# Minibinder mutations against S. pombe protein C1840.07c

The target is the uncharacterized protein C1840.07c from Schizosaccharomyces pombe.

Target sequence: YFNVNQLFDHEFIKVFPNFKGNVEAKIKYPTVVYAIGDIHGDFPNALDVLSAAGVVSPVFPHEWTAGNATLVQTGDVVDRGPDTRKLFRWFNDLHKQAEKHGGRVVRLLGNHEFMNAKGDWRYVHPGDKASYPEPSEENRIIDWGHSGEIGNLLLSEYNVTYKDNTTGSHFMHAGLSPEWAYREETVNELGKELLSHFMSREKIPEYLEDFWAIEGPMWYRGLAQLSEEEACEVALNVTKTLNVNRLVMGHTPQFHGIVSRCEGRILLIDTGLCSAYAGERAVLRISQNDTDSIVEAVYRGKIVKL

Starting binder sequence: SPETEMLLLLIFLIQELIYFVERAKQKIKQGKYDEAEYVLELVEEEVRFLKEQAEKLRKEGHEEAAKRVEEVAKKLKELIKELKELLEKGDYEEAIELLRKMLELIRKLAEEIYKLAREE

This is the structural model for those sequences.
Amino acid sequence: YFNVNQLFDHEFIKVFPNFKGNVEAKIKYPTVVYAIGDIHGDFPNALDVLSAAGVVSPVFPHEWTAGNATLVQTGDVVDRGPDTRKLFRWFNDLHKQAEKHGGRVVRLLGNHEFMNAKGDWRYVHPGDKASYPEPSEENRIIDWGHSGEIGNLLLSEYNVTYKDNTTGSHFMHAGLSPEWAYREETVNELGKELLSHFMSREKIPEYLEDFWAIEGPMWYRGLAQLSEEEACEVALNVTKTLNVNRLVMGHTPQFHGIVSRCEGRILLIDTGLCSAYAGERAVLRISQNDTDSIVEAVYRGKIVKL
Amino acid sequence: SPETEMLLLLIFLIQELIYFVERAKQKIKQGKYDEAEYVLELVEEEVRFLKEQAEKLRKEGHEEAAKRVEEVAKKLKELIKELKELLEKGDYEEAIELLRKMLELIRKLAEEIYKLAREE
Repeated sequence: YFNVNQLFDHEFIKVFPNFKGNVEAKIKYPTVVYAIGDIHGDFPNALDVLSAAGVVSPVFPHEWTAGNATLVQTGDVVDRGPDTRKLFRWFNDLHKQAEKHGGRVVRLLGNHEFMNAKGDWRYVHPGDKASYPEPSEENRIIDWGHSGEIGNLLLSEYNVTYKDNTTGSHFMHAGLSPEWAYREETVNELGKELLSHFMSREKIPEYLEDFWAIEGPMWYRGLAQLSEEEACEVALNVTKTLNVNRLVMGHTPQFHGIVSRCEGRILLIDTGLCSAYAGERAVLRISQNDTDSIVEAVYRGKIVKL
Repeated sequence: SPETEMLLLLIFLIQELIYFVERAKQKIKQGKYDEAEYVLELVEEEVRFLKEQAEKLRKEGHEEAAKRVEEVAKKLKELIKELKELLEKGDYEEAIELLRKMLELIRKLAEEIYKLAREE
């Protein structure tokens, strides 16, 4: 698609910011993992930063351009913005396209997905509801249930956590306390069970109450909110327990960009990307070869080492 | 239990209030008043949810907690009205001080509710 003789044209750079840096990363490193945090229904802003990172085309229909890379989306696709259905469909299509190139799109559950599945719609944007034919609320209930398009995707394609062994990176929406890190092998099954109970409007069974608590996997903010020293003590415990080098999470907004704590063991990637929060638009990039790992924050027109 | 979930959601609402009020203060300090006004709409929405949560607490028999949440929500609503008047007049330094006062109220409530959630 691109003429090599035109790669660094000034007009080209206006359309494809970061292109040179994105190409250099792919050439030097056989493994690249991208992560994008809370999107909250904002397709234009997600498109802007994912295209700036070279993950998708800035040209309609905005298809996958990241080859064999992995993209991790860490949940909270729904609420605040209107483009919920478009985003779920887009990421599902991107995953199918990525598979053709040996890549993948890993999609994780955020607390807002659980809230929507249980019928707590306090943050649902009117445009999200209006995307359904009348009666829009009844049709949305169906869509988020066991028989719906979104509900089936959440039950079949979404997990709470993702461990990428090639880069030594653990991804999730909120975070794991040391207790939940010790039980990490149970988290994805418990999340699926809770989601199913919520879709059926059932009471939370007793064995899931700890999961759906302020210190549980969908809500825990300690790695983001504790002091640097305290958060680092938790992160040292959790990374050792999980046998990983770093923990990547959204959920707790960092309005000025991606934040690194504890010598890179904690990466906070919720930057308030949606227009409702007016935060930064950023994508995490982890590039790995046999000897080196580079961790970067990718903004429109700027790449920052973390 | 229904009580545990009510406390979870209450803590979440309080944390969101802190984030949005801090954000509004930042936008005013930066001179980005249109953006600050937009963030304040989010603050108003969270205050409404806080009042609704107080009603749920009362329904489940937590009258004293409900009263305290309701009192803070009512005070925040009054402060938001005063804040909008200050912004309309261009009294931005006073608006920042009012936002600081709002944060003090919210943080005090947060500390109390967090203790209740841990004791459950």

All structures and outcomes here are computed predictions of the binding interface, not measurements.

## Round 1: Q to R at position 53

Problem: What follows from placing R at this site in the binder's second helix?

Solution: Predicted binding is far weaker, and the starting design remains the incumbent, the best so far. Binder Q53 only grazes target R122, and the mutant cannot be placed reliably on the target. Repulsion between the positive side chains is a plausible cause.

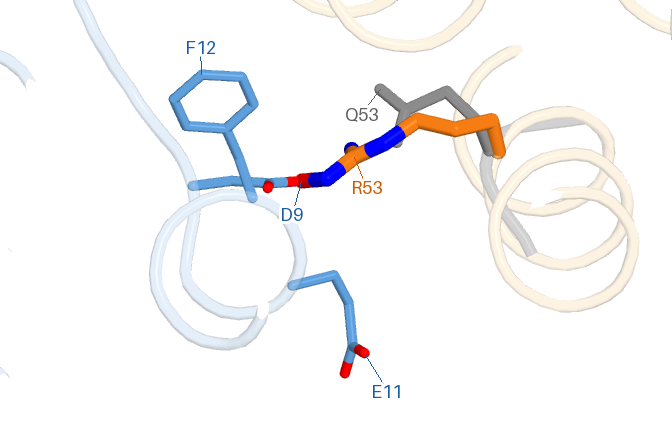
Q to R at position 53, with the old binder overlaid on the new pose, the old side chain in gray, the new in orange, and target D9, E11 and F12 in blue. These views use one predicted model apiece and draw its polar contacts as dashes; a bond that most other predictions lack is treated as absent in the text.

## Round 2: Q to E at position 53

Problem: How does a negative charge fare at the same site?

Solution: It comes out ahead in the prediction and becomes the incumbent. Binder E53 turns the glancing contact with target R122 into a salt bridge, so charge complementarity would explain both results here. Elsewhere, binder L8, Y19 and Q26 gain packing against target A213, T252 and H256, respectively.

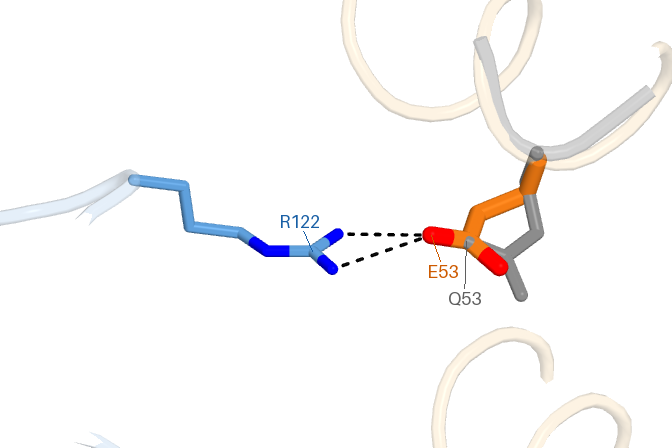
Q to E at position 53, with target R122.

## Round 3: F to K at position 20

Problem: What happens when K replaces this aromatic residue in the binder's first helix?

Solution: The mutant underperforms badly in silico and is dropped. Binder F20 rests against target Y277, whereas K20 leaves the model with no trustworthy arrangement. A flexible, charged chain probably cannot replace the broad nonpolar face of a ring.

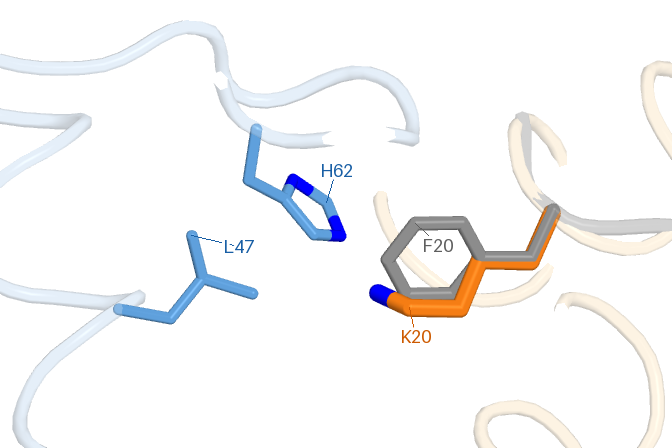
F to K at position 20, with the old binder overlaid on the new pose and target L47 and H62 drawn.

## Round 4: Q to R at position 15, Y to S at 19, Q to S at 26, Y to T at 38

Problem: How do an added positive charge and three smaller polar side chains affect the first two helices' fit to the target?

Solution: This variant comes out behind in the prediction, so the incumbent stays. Binder Q15 hydrogen-bonds to and lies against target R221; R15 lies against target I214 instead, perhaps avoiding the like charge.

Binder Y19 hydrogen-bonds to target Q225 and covers T252 and P253, but S19 scarcely reaches target P253 and F255. Binder S26 and T38 likewise keep only faint contact where their predecessors meet target H256, and S275 and A276, respectively. Binder E16 also loses its salt bridge to target R80. The short side chains seem to leave the surface underfilled, though no mutation can be blamed alone.

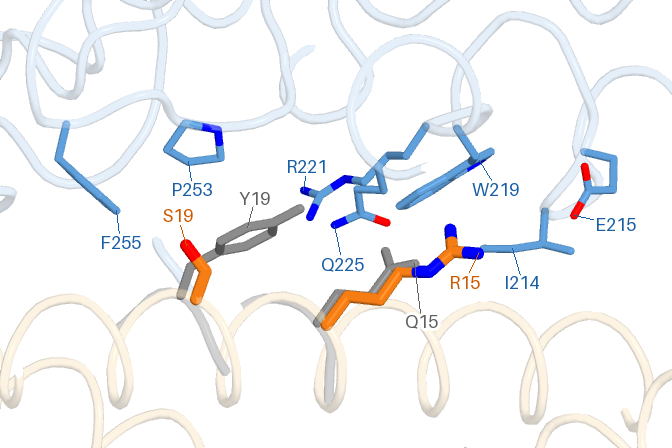
Q to R at position 15 and Y to S at 19, with target I214, R221, Q225, P253 and F255.

## Round 5: L to E at position 9, F to W at 12, Q to D at 15, R to F at 23

Problem: What is the combined effect of these mutations along the first helix?

Solution: Predicted binding is much weaker, and none is kept. In the incumbent, binder L9 skims target D120, R122 and W219, while binder F12 sits against target Y123 and W219. Binder Q15 and R23 hydrogen-bond to target R221 and the A278 backbone, respectively. The mutant's placement is too uncertain for contacts to reveal which change does the harm.

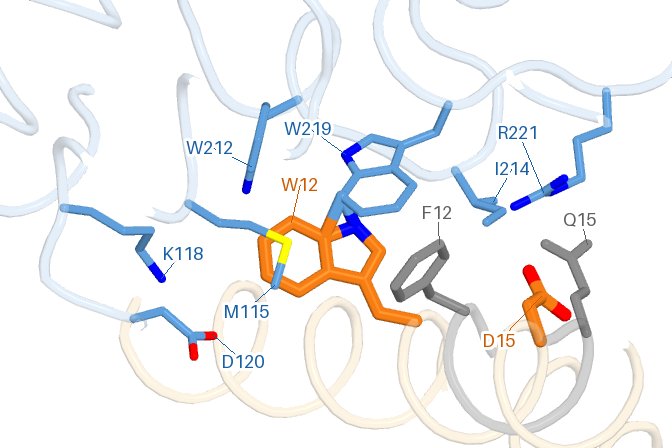
F to W at position 12 and Q to D at 15, with target M115, W212, I214, W219 and R221.

## Round 6: E to W at position 16, Q to L at 26, Y to V at 38

Problem: How does the design respond to more hydrophobic side chains in its first two helices?

Solution: It falls far behind in the prediction, leaving the incumbent in place. The mutations remove binder E16, which forms salt bridges with target R80 and R221; binder Q26, which hydrogen-bonds to target H256; and binder Y38, which covers target S275 and A276. No dependable complex emerges. Losing the acid beside the arginines is a reasonable suspect, but it is not tested alone.

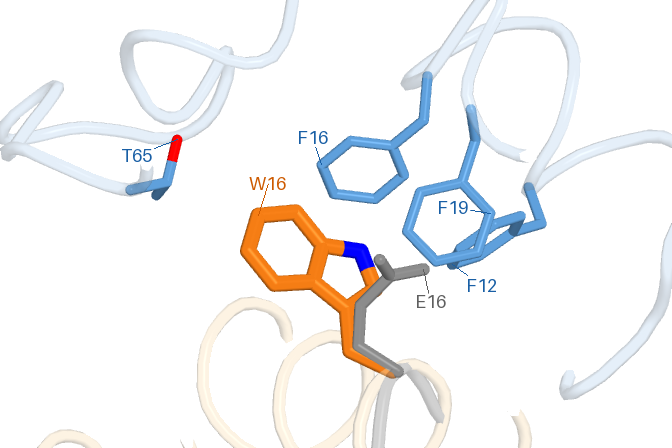
E to W at position 16, with the old binder overlaid on the new pose and target F12, F16, F19 and T65 drawn.

## Round 7: L to F at position 9, F to Y at 12, Q to E at 15, Q to E at 26

Problem: What comes of adding a ring, a hydroxyl and two acids to the first helix?

Solution: Predicted binding is far stronger, and all four mutations enter the incumbent. Where binder L9 hardly reaches the surface, F9 settles against target M115, R122 and W219. Binder Y12 preserves the ring's packing with target Y123 and W219, adds R221, and hydrogen-bonds to H112.

Binder E15 turns the hydrogen bond with target R221 into a salt bridge and hydrogen-bonds to target Q225. Binder E26 retains the hydrogen bond to target H256. Fuller packing and better charge pairing probably contribute, but the credit belongs to the set.

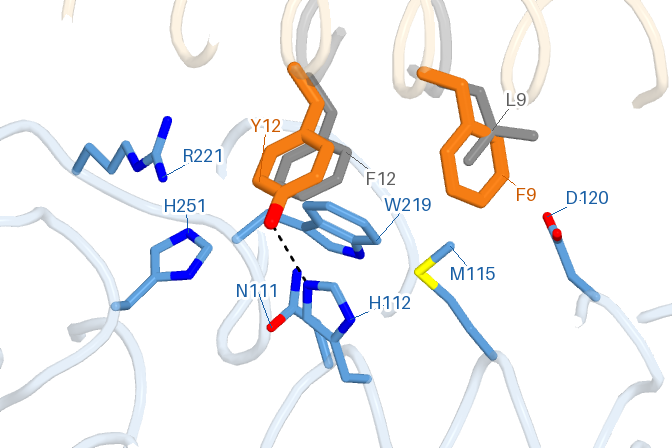
F to Y at position 12 and L to F at 9, with target H112, M115, W219 and R221.

## Round 8: K to F at position 27

Problem: Does an aromatic ring late in the first helix change the outcome?

Solution: The prediction is about level, and the incumbent stands. Binder K27 lies against target A278 and hydrogen-bonds to its backbone; F27 keeps only the packing. Other shifts may cancel out: binder E16 and R23 gain hydrogen bonds to target Y277, while binder Y19 and E35 lose packing with target T252 and A278, respectively.

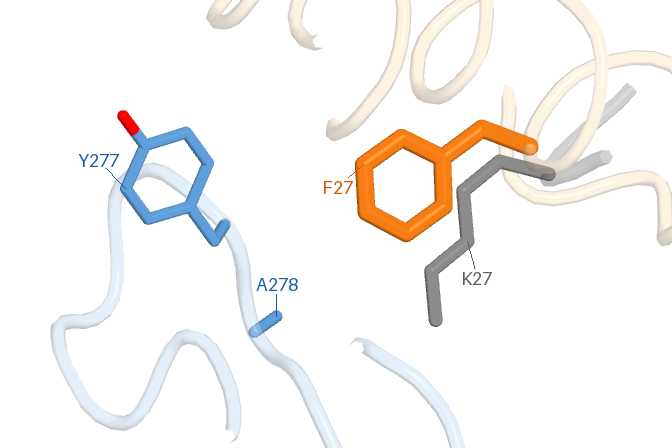
K to F at position 27, with target Y277 and A278.

## Round 9: K to N at position 27

Problem: What about a short, neutral amide there?

Solution: Predicted binding is essentially unchanged, so K stays. Binder N27 merely brushes target Y277 and A278, giving up the hydrogen bond and packing of K27. Those contacts may matter little, or gains such as binder F9 meeting target W212 may compensate.

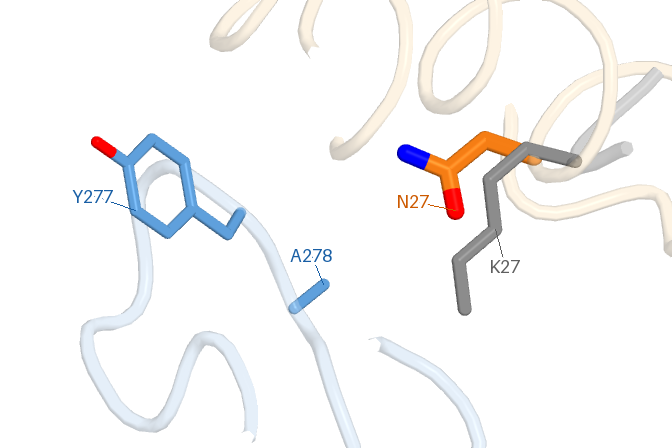
K to N at position 27, with target Y277 and A278.

## Round 10: R to K at position 23

Problem: How does exchanging one positive residue for another in the first helix turn out?

Solution: The mutant underperforms in silico, and R is retained. Binder R23 lies against target F255 and hydrogen-bonds to the A278 backbone. K23 bonds to the backbones of both, but shifts its packing to target A278. Binder S1 also loses its hydrogen bond to target E209. Charge alone appears insufficient; the flat end of R may better suit the ring of target F255.

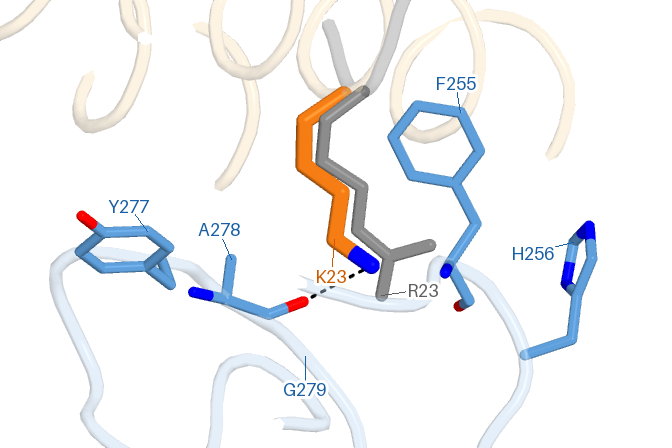
R to K at position 23, with target F255, H256, Y277, A278 and G279.

## Round 11: K to L at position 27

Problem: How does a branched, nonpolar side chain compare with K?

Solution: It outperforms the incumbent in silico and is carried forward. Binder L27 gives up the backbone hydrogen bond but still packs against target A278, and binder V39 gains contact with target Y277. Since F also packs here without benefit, hydrophobicity alone is an unlikely explanation. The shape of L may let the neighboring helix settle more closely.

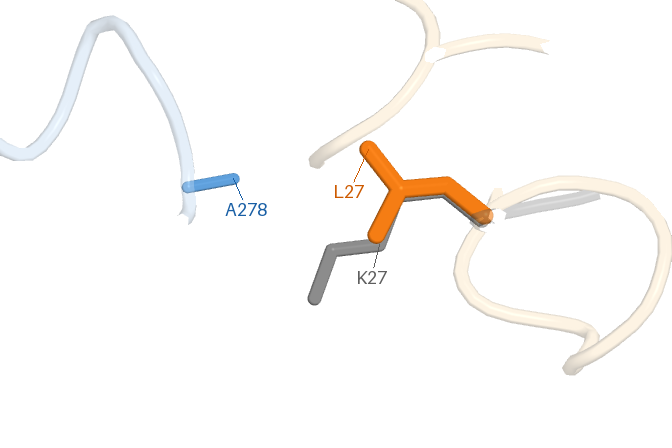
K to L at position 27, with target A278.

## Round 12: T to A at position 4

Problem: What does trimming a side chain near the start of the first helix do?

Solution: The designs roughly tie in the prediction, and T remains. Binder T4 only grazes target A213 and A4 makes no consistent contact, so there is apparently little to lose.

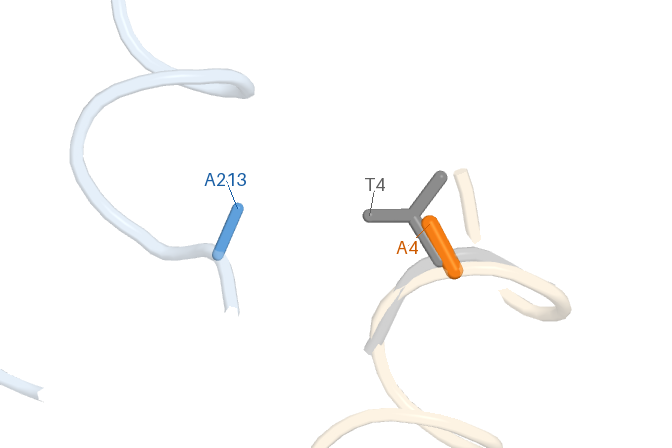
T to A at position 4, with target A213.

## Round 13: S to N at position 1

Problem: How does N fare in the binder's N-terminal loop?

Solution: It performs about equally in silico and is not adopted. Either residue hydrogen-bonds to target E209 through its own backbone, which probably makes the side chain unimportant.

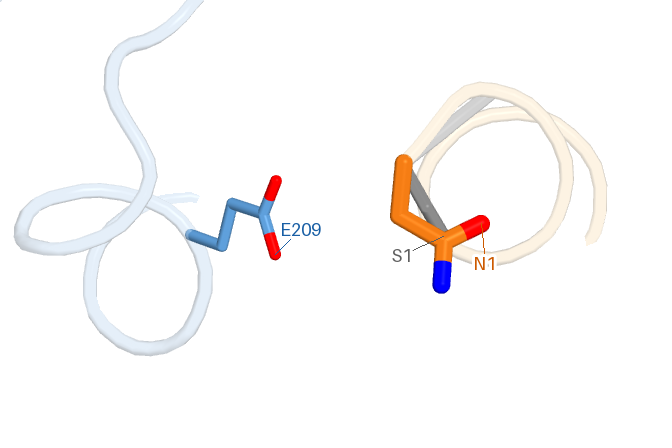
S to N at position 1, with target E209.

## Round 14: E to L at position 26

Problem: What happens when this first-helix acid becomes nonpolar?

Solution: Predicted binding holds about steady, and the incumbent keeps E. Binder E26 both hydrogen-bonds to and packs against target H256, while L26 only packs. The hydrogen bond therefore seems dispensable.

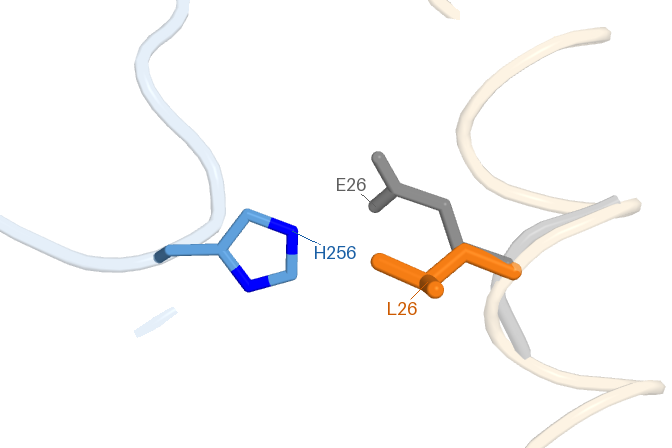
E to L at position 26, with target H256.

## What the target wants from a binder

The best design is the incumbent from round 11, far ahead of the start in the prediction. It carries L to F at position 9, F to Y at 12, Q to E at 15, 26 and 53, and K to L at 27.

Final binder sequence: SPETEMLLFLIYLIEELIYFVERAKELIKQGKYDEAEYVLELVEEEVRFLKEEAEKLRKEGHEEAAKRVEEVAKKLKELIKELKELLEKGDYEEAIELLRKMLELIRKLAEEIYKLAREE

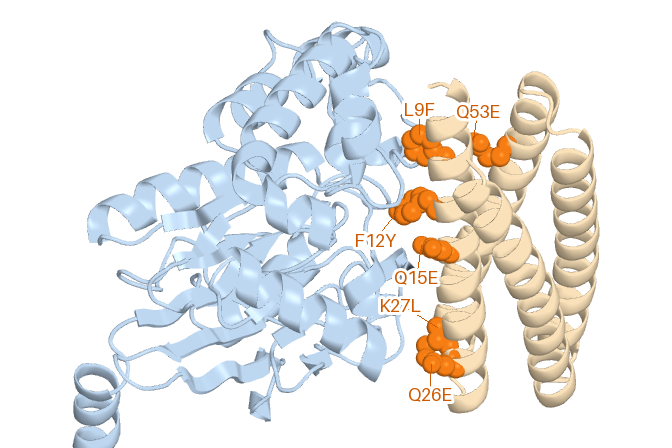
The whole final complex, with the target pale blue, the binder pale orange and side chains that differ from the start as orange spheres.

The predictions favor a first helix rich in nonpolar and aromatic contacts. Binder L8, F9, I11 and Y12 cover the target surface around M115, Y123, W212, I214 and W219. Farther along, binder Y19, F20 and R23 meet target P253, Y277 and F255, respectively, and L is the best residue tried at position 27, beside target A278.

They also favor acids facing the target's positive residues: binder E15 and E16 at target R221, binder E46 at target R80, binder E5 at target K118, and binder E53 at target R122. Of these, only E53 is tested in isolation.

The clearest things to avoid in the models are R at binder position 53, K at 20 and K at 23. Combinations that shrink binder Y19 or remove E16 also fare poorly, although individual blame is uncertain. Binder positions 1, 4 and 26 tolerate the single mutations tried, with little change in predicted binding.